Picture the surface that this antibody covers on TusA, a sulfurtransferase from Buchnera aphidicola. It is mostly helical, with charged side chains interspersed among greasy and aromatic ones, and it is bordered by loops and strands.

Here is the target: MKINQIKILNLLGLKCPIPIMQLKNKIRTMKKKEKLIVLSDDIYSKREIMLFCNCMGHNIIQITYKKKIIKYYIERQ

And here is the starting antibody Fv: VH: EVQLQQPGPVLVKPGASVRMSCKASGYTFTSDEVNWVKQSHGKSLEWIGIIFRATLLKKYNQKFKGKATLTVDTSSSTAYMELNSLTSEDSAVYYCTRRYHDSSRDEEIEYWGQGTSVTVSS VL: DVVLTQTPLSLPVNIGDQASISCKSTKSLLENNIIIYLDWYLQKPGQSPQLLIYLNSKRASGVPDRFSGSGSGTDFTLKISRVEAEDLGVYYCFQALFPLTFGSGTKLEIK

Co-folded model of the target and the binder:
Amino acid sequence: MKINQIKILNLLGLKCPIPIMQLKNKIRTMKKKEKLIVLSDDIYSKREIMLFCNCMGHNIIQITYKKKIIKYYIERQ
Amino acid sequence: EVQLQQPGPVLVKPGASVRMSCKASGYTFTSDEVNWVKQSHGKSLEWIGIIFRATLLKKYNQKFKGKATLTVDTSSSTAYMELNSLTSEDSAVYYCTRRYHDSSRDEEIEYWGQGTSVTVSS
Amino acid sequence: DVVLTQTPLSLPVNIGDQASISCKSTKSLLENNIIIYLDWYLQKPGQSPQLLIYLNSKRASGVPDRFSGSGSGTDFTLKISRVEAEDLGVYYCFQALFPLTFGSGTKLEIK
């Protein structure tokens, strides 16, 4: 497996609607199949993030939690 | 202090459509989601759907797909729901609701409109 | 879809009593072993619903500490340690995973 640099989008401390708008902007700059790690502490953004990825066809590989931090592994389609 | 303004009671004929508004007043628009809820007389609450203002993405309860349409005026703090092809089963009170996180107190505040009573009669 | 079943449907009490309301879910509401997407609402007579408890155990702004939520997985409980007249009405549990779902309701009323 080649080591591709996985981009990180840090949304900690941000509240709706900022997290989803920054995610949209970041994904637009990515190539197909490129992976993104998104860090958020806004648990209420999760529904919108998941709906966005589903509607746009992006793959959520994994969601992990540590304390209040939610980590999304997303692959652009 | 902070309120979601909904129109008062409406009387409509079967087969017609009705469009109701939900306007935030008295605060800055910081919440992204607007939910809509139906309550028929003497019955439980039913979730109709959600619209996100930032993305305009929507999710409907399957029961209300094709019945309800959610929109938002991006230039104002107003959300809308339209119900089409009305029947007597659509007679109910319809609420809009929005949740707000108070960062200074680390608490949730949830606002509900007073509801719009829709009566469908021939 | 998730179904939320509340018991009892009607709960008569005296002022000052403790009250306990059960909500059972057909699917676990525990997300990633950390977050429980269950809320509680009170609808007083003639009023819109109001949020009491969110994320199973957190009190919404302005809610007195006599209200507490607990439970896990599929079984949840709302407790009122000392019922006051202002607590009368219908209580709903609510789950915040799509599709969002309300419980059947429990009416708290004076004996």

Numbering runs sequentially along each chain. Antibody residues carry VH or VL, and unlabelled residues belong to the target. All structures and outcomes are inferred from computer predictions, not measured. Each round edits the baseline, the best design so far, beginning with the starting Fv.

## Round 1: VH 33, 52 and 55

We begin with VH Glu33Asp, Phe52Lys and Thr55His, and the variant is predicted to bind much more weakly. In the baseline, VH Glu33 forms a salt bridge with Arg47, VH Phe52 lies across Arg47, Glu48 and Leu51, and VH Thr55 touches Ile20 and hydrogen-bonds to Glu48. The variant cannot be placed reliably. A shorter acid may miss Arg47, and lysine would bring like charge beside it.

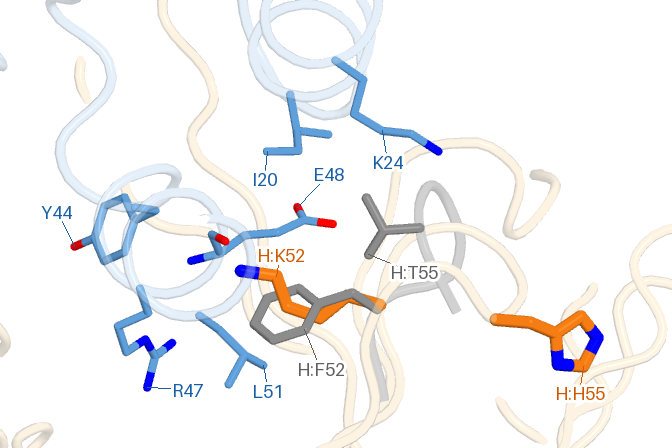
VH Phe52Lys and Thr55His overlaid on the earlier pose near Arg47, Glu48 and Leu51, with old side chains gray, new ones orange and target residues blue. Throughout, dashed lines are the polar contacts of just the one model drawn; the text follows the consensus of the predictions, so the two can differ.

## Round 2: VL 34 and 35

VL Ile34Leu with Ile35Thr is predicted to impair binding severely. Both CDR-L1 isoleucines rest against Tyr65, and no trustworthy pose emerges without them. Leucine changes the branching, while threonine is smaller and more polar, so the fit against that ring may suffer.

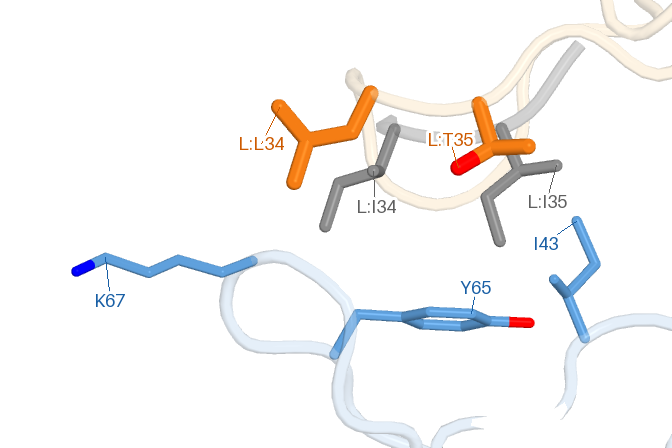
VL Ile34Leu and Ile35Thr overlaid on the earlier pose, with Ile43, Tyr65 and Lys67.

## Round 3: VH 108 and VL 56

With VH Glu108Leu and VL Asn56Asp, the antibody is predicted to bind more tightly. VH 108, in CDR-H3, meets Tyr44 before and after, and an uncharged leucine plausibly suits the ring better. VL 56 has no consistent contact in either form. Elsewhere, VH His101 gains a hydrogen bond to Asp42, and VH Asp32 leaves the like-charged Glu48, although VH Arg99 approaches Arg47. Both edits enter the baseline.

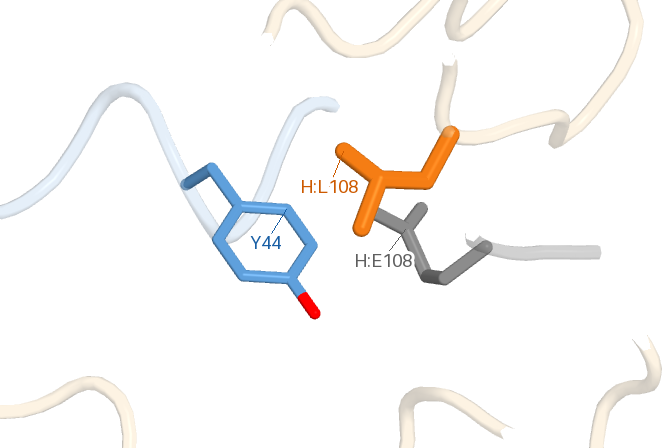
VH Glu108Leu beside Tyr44.

## Round 4: VH 31 and 108, VL 32 and 34

Next come VH Ser31Asn and Leu108Glu with VL Asn32Asp and Ile34Gly. Predicted binding is far weaker. The original residues touch Pro17, Tyr44, Tyr65 and the Lys67–Lys68 pair, respectively, and the new arrangement is uncertain. Placing acids beside both tyrosines may be costly, as may the flexibility of glycine.

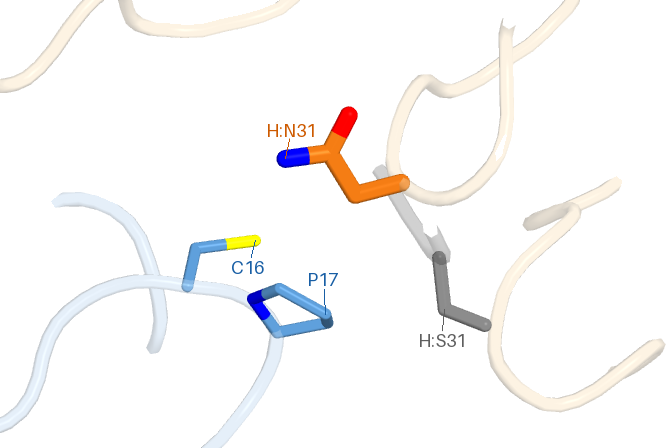
VH Ser31Asn near Cys16 and Pro17.

## Round 5: VH 100 and 108, VL 100

VH Tyr100Arg and Leu108Asn, together with VL Leu100Tyr, are predicted to impair binding greatly. In the baseline, VH Tyr100 contacts Cys16, VH Leu108 contacts Tyr44, and VL Leu100 grazes Arg47. No dependable pose follows, but making CDR-H3 more polar where it covers the target is one possible cause.

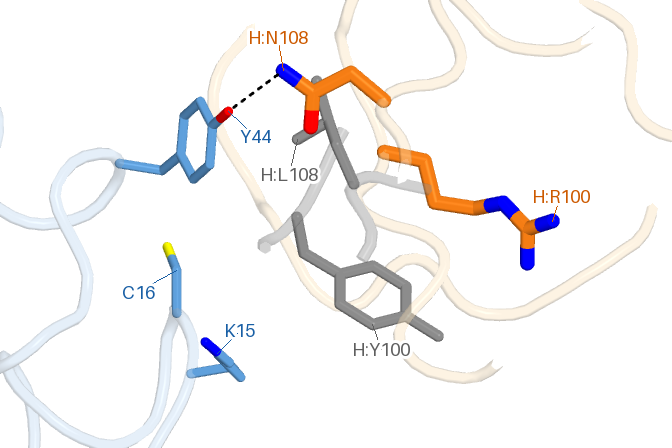
VH Leu108Asn and Tyr100Arg with Lys15, Cys16 and Tyr44.

## Round 6: VH 100 and 109, VL 32 and 97

Now take VH Tyr100Phe and Ile109Lys with VL Asn32Ser and Leu97Asn. The set is predicted to improve binding. VH 100 lets go of Cys16, VL 32 lets go of Tyr65, VH 109 still has no lasting contact, and VL Asn97 only brushes Lys46. Nearby, VL Ile34 gains Ile63 and VL Ile35 gains Ile70, while VL Glu31 loses its salt bridge to Lys46. The edited residues' contacts do not explain the gain, though CDR-L1 may settle onto more hydrophobic surface. All four edits carry forward.

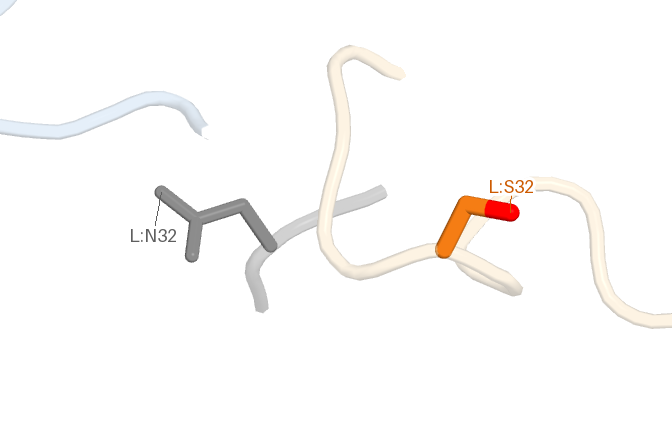
VL Asn32Ser, with the old binder overlaid on the new pose and no target residue near enough to draw.

## Round 7: VH 103 and 105, VL 96

The variant with VH Ser103Gly, VH Arg105Ser and VL Ala96Asp is predicted to bind more weakly. VH 103 remains peripheral, and VH 105 stays clear of the target. VL Ala96 hydrogen-bonds to Arg47 through its backbone, whereas aspartate makes a salt bridge. That sounds attractive, but VL Tyr37 loses its hydrogen bond to the Ile43 backbone, and VL Ile35 loses Ile43 too. The new charge pair may not compensate for its disturbed neighbours.

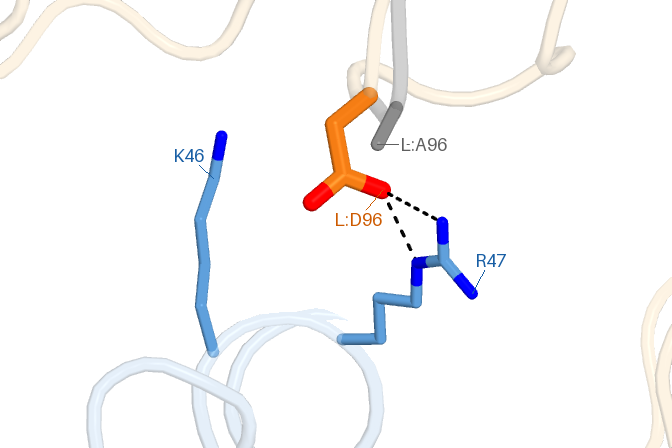
VL Ala96Asp near Lys46 and Arg47, with the old binder overlaid on the new pose.

## Round 8: VH 52 and 99, VL 98

For VH Phe52Val, VH Arg99Leu and VL Phe98Tyr, the prediction is much weaker binding. All three sites surround Arg47: both phenylalanines lie against it, and VH Arg99 holds a like charge nearby. The variant has no convincing placement. Any relief from repulsion may be outweighed by losing the broad ring at VH 52.

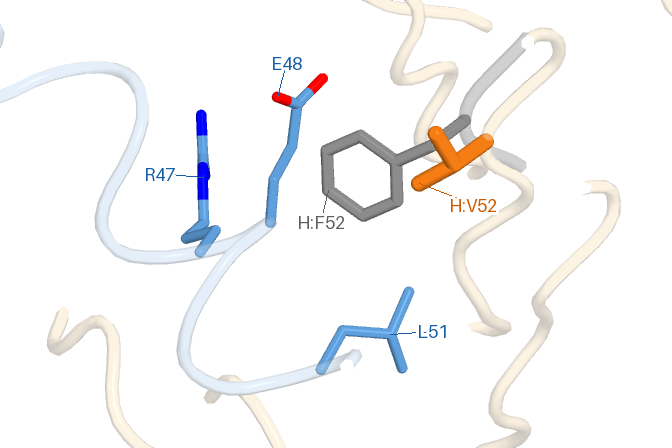
VH Phe52Val with Arg47, Glu48 and Leu51.

## Round 9: VH 101 and 108, VL 54

VH His101Phe and Leu108Tyr, joined by the framework edit VL Tyr54Asn, are predicted to improve binding. Where leucine reaches only Tyr44, VH Tyr108 also contacts Lys15, Cys16 and Asp42, hydrogen-bonding to Asp42 and the Cys16 backbone. VH 101 gives up Tyr44 and its own bond to Asp42 to lie against Lys15. At VL 54, a glancing contact with Tyr44 becomes a hydrogen bond. Tyrosine's ring and hydroxyl seem well matched to this partly polar site, though the credit belongs to the trio, which joins the baseline.

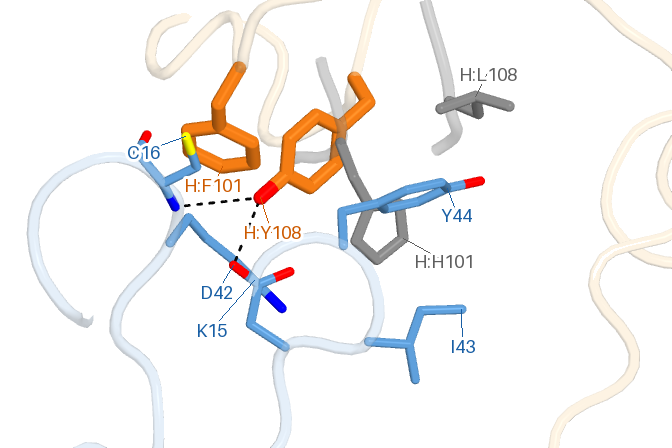
VH Leu108Tyr and His101Phe among Lys15, Cys16, Asp42, Ile43 and Tyr44.

## Round 10: VH 101 and 108, VL 37

With VH Phe101Val, VH Tyr108Val and VL Tyr37Ser, predicted binding weakens sharply. VH 101 loses Lys15, VH 108 keeps only Tyr44, and VL 37 no longer touches Ile43 or bonds to its backbone. These small side chains apparently cannot span the distances that the rings do.

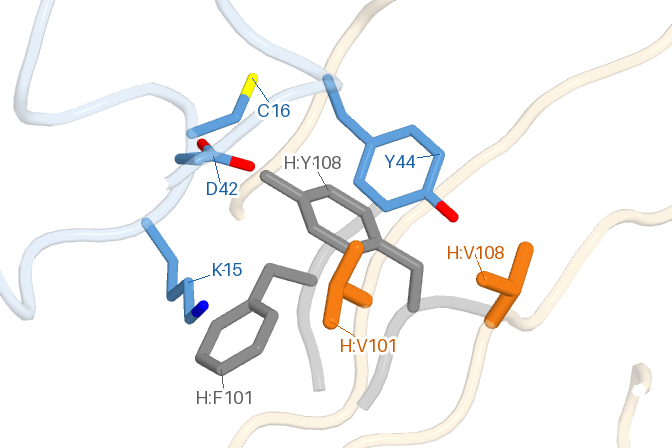
VH Tyr108Val and Phe101Val with Lys15, Cys16, Asp42 and Tyr44.

## Round 11: VH 58 and 101

VH Lys58Val with Phe101Tyr leaves predicted binding essentially unchanged. Either residue at VH 58 merely skims Leu51, and either ring at VH 101 rests on Lys15. The added hydroxyl finds no hydrogen-bond partner on the target, and the baseline stays as it is.

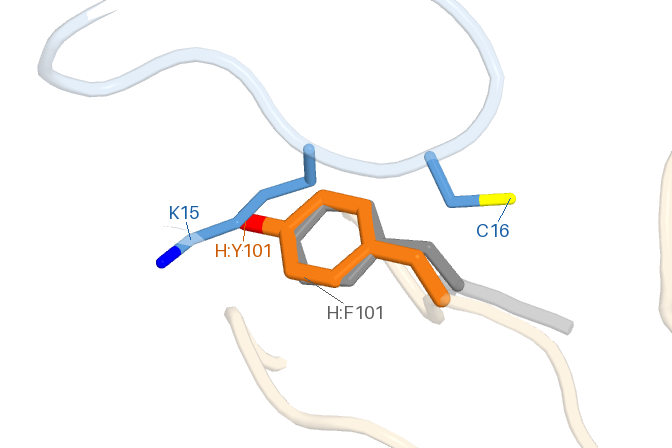
VH Phe101Tyr beside Lys15 and Cys16.

## Round 12: VH 52 and VL 96

Pair VH Phe52Ala with VL Ala96Thr, and the antibody is predicted to bind far more weakly. Alanine loses Arg47 and scarcely reaches Glu48 and Leu51, while VL 96 loses its backbone bond to Arg47. VH Ile50 picks up Arg47 and Leu51, but VH Thr55 loses its bond to Glu48, and VH Glu33 comes near that like charge. The ring may therefore help position its neighbours as well as cover the helix.

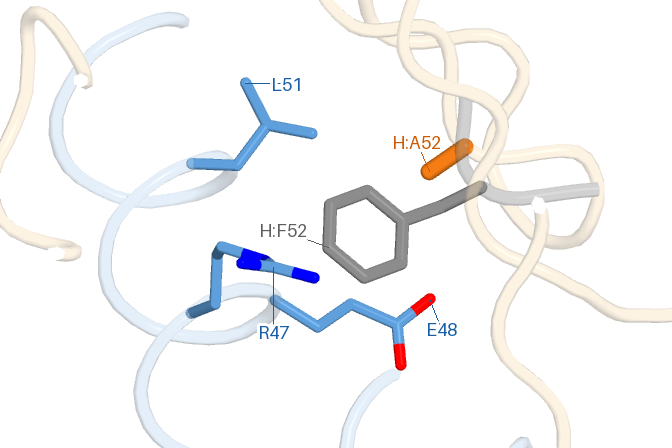
VH Phe52Ala with Arg47, Glu48 and Leu51.

## Round 13: VH 99 and 108, VL 55

VH Arg99Leu, VH Tyr108Trp and VL Leu55Phe are predicted to impair binding heavily. In the baseline, VH Arg99 lies against Tyr44, VH Tyr108 bridges Cys16 and Asp42, and VL Leu55 touches Ile43. The variant's pose is unresolved. Tryptophan lacks tyrosine's hydroxyl, and both new rings may be too bulky.

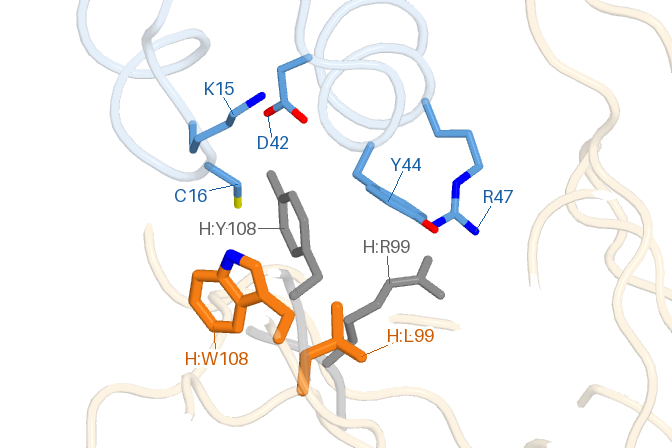
VH Tyr108Trp and Arg99Leu overlaid on the earlier pose, with Lys15, Cys16, Asp42, Tyr44 and Arg47.

## Round 14: VH 99 and 101, VL 54 and 98

Here we have VH Arg99Gln and Phe101Tyr with VL Asn54His and Phe98Tyr, and much weaker binding is predicted. No reliable complex emerges. Since round 11 tolerates VH Tyr101, suspicion falls on the others: VH Arg99 and VL Asn54 both engage Tyr44, and VL Phe98 flanks Arg47.

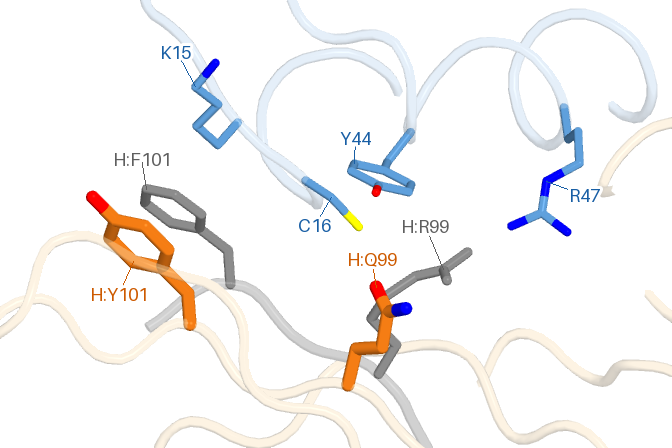
VH Arg99Gln and Phe101Tyr overlaid on the earlier pose, with Lys15, Cys16, Tyr44 and Arg47.

## Round 15: VH 31, 52 and 108

Combining VH Ser31Gly, Phe52Ser and Tyr108Lys brings a large predicted loss of binding. Glycine loosens the contact with Pro17. VH Ser52 hydrogen-bonds to Glu48 but leaves Arg47 and Leu51, and VH Thr55 loses its own bond to Glu48. VH Lys108 retains only Tyr44, forming no salt bridge with Asp42. Polar groups seem a poor substitute for the lost rings.

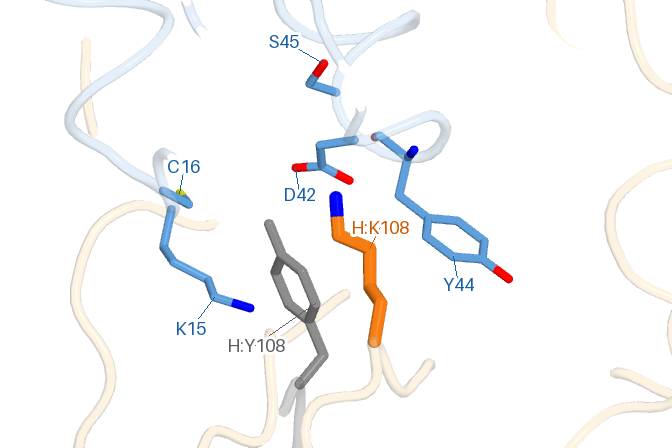
VH Tyr108Lys with Lys15, Cys16, Asp42, Tyr44 and Ser45.

## Round 16: VH 108 and VL 37

VH Tyr108Phe plus VL Tyr37Ile is predicted to bind more weakly. VH Phe108 still touches Cys16 and Tyr44, and VL Ile37 still touches Ile43, but the hydrogen bonds to Asp42 and to the backbones of Cys16 and Ile43 disappear. This suggests that the hydroxyls matter, although we cannot separate the two sites.

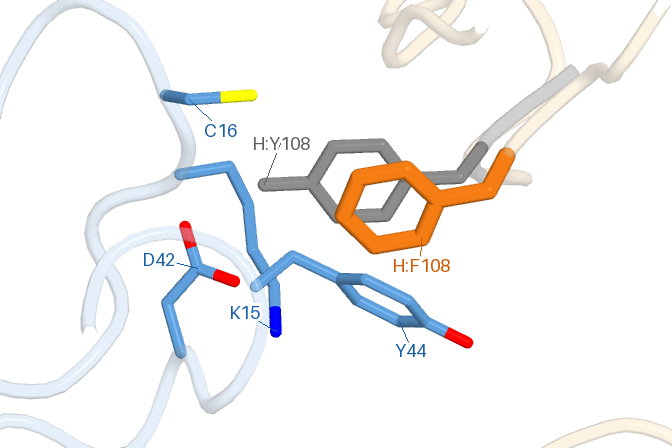
VH Tyr108Phe with Lys15, Cys16, Asp42 and Tyr44.

## Round 17: VH 31, 52 and 101

VH Ser31Asn, Phe52Leu and Phe101Arg are predicted to impair binding markedly. Asparagine keeps Pro17, and leucine keeps Glu48 and Leu51 but misses Arg47. VH Arg101 forms a salt bridge with Asp42 while sitting beside the positive Lys15. Meanwhile, VH Thr55 and VH Tyr108 lose their bonds to Glu48 and Cys16, respectively. Those costs probably outweigh the salt bridge.

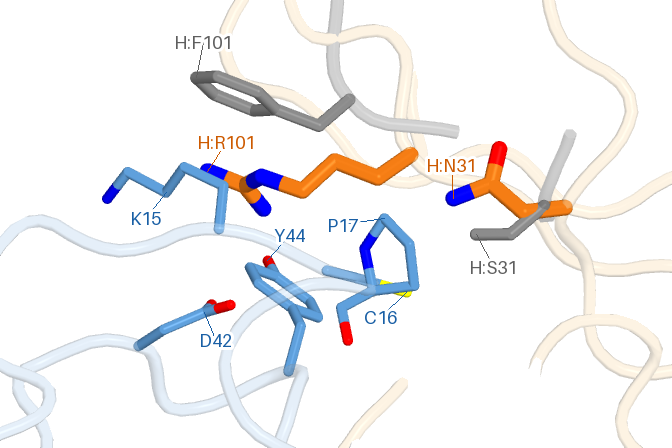
VH Phe101Arg and Ser31Asn with Lys15, Cys16, Pro17, Asp42 and Tyr44.

## Round 18: VH 55, VL 34 and 55

With VH Thr55Ile, VL Ile34Tyr and VL Leu55Phe, the design is predicted to bind much more weakly. The original residues meet Ile20 and Glu48, the edge of Tyr65, and Ile43, respectively. The new pose is too uncertain to read, but isoleucine cannot make threonine's side-chain bond to Glu48, and the added rings may crowd the interface.

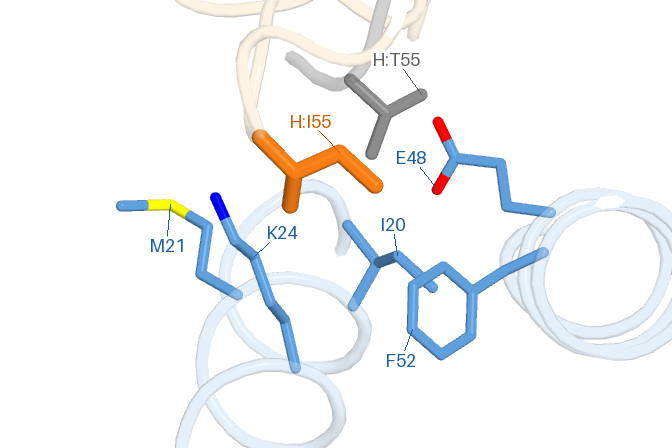
VH Thr55Ile with Ile20, Met21, Lys24, Glu48 and Phe52.

## What this target wants

The best design comes from round 9, and it is predicted to bind far more tightly than the start, in a confidently modelled pose. It carries VH Phe100, Phe101, Tyr108 and Lys109, with VL Ser32, Asn54, Asp56 and Asn97.

Its sequence is: VH: EVQLQQPGPVLVKPGASVRMSCKASGYTFTSDEVNWVKQSHGKSLEWIGIIFRATLLKKYNQKFKGKATLTVDTSSSTAYMELNSLTSEDSAVYYCTRRFFDSSRDEYKEYWGQGTSVTVSS VL: DVVLTQTPLSLPVNIGDQASISCKSTKSLLESNIIIYLDWYLQKPGQSPQLLINLDSKRASGVPDRFSGSGSGTDFTLKISRVEAEDLGVYYCFQANFPLTFGSGTKLEIK

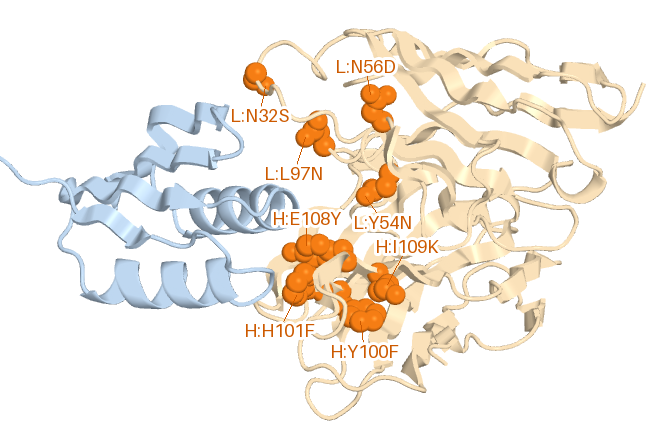
The final complex, with the target pale blue, the binder pale orange and side chains that differ from the start as orange spheres.

Because the edits come in groups, each preference is an inference. Around Arg47, the predictions favor rings at VH Phe52 and VL Phe98, an acid at VH Glu33, and a small VL Ala96 whose backbone can hydrogen-bond. Along the same helix, VH Thr55 supplies a hydroxyl for Glu48, and VH Leu57 covers Leu51, Phe52 and Cys55.

Around Cys16 and Asp42 through Tyr44, they favor tyrosines at VH 108 and VL 37, which combine packing with hydrogen bonds. VH 101 takes phenylalanine or tyrosine against Lys15, VL Asn54 offers Tyr44 a polar partner, and VL Ile35 and Leu55 give Ile43 aliphatic cover. VH Arg99 seems worth keeping against Tyr44 despite its like-charged neighbour, Arg47.

The predictions argue against replacing VH Phe52 with a non-aromatic residue, stripping the hydroxyls from those tyrosines, or adding a salt bridge at the expense of the packing and hydrogen bonds around it.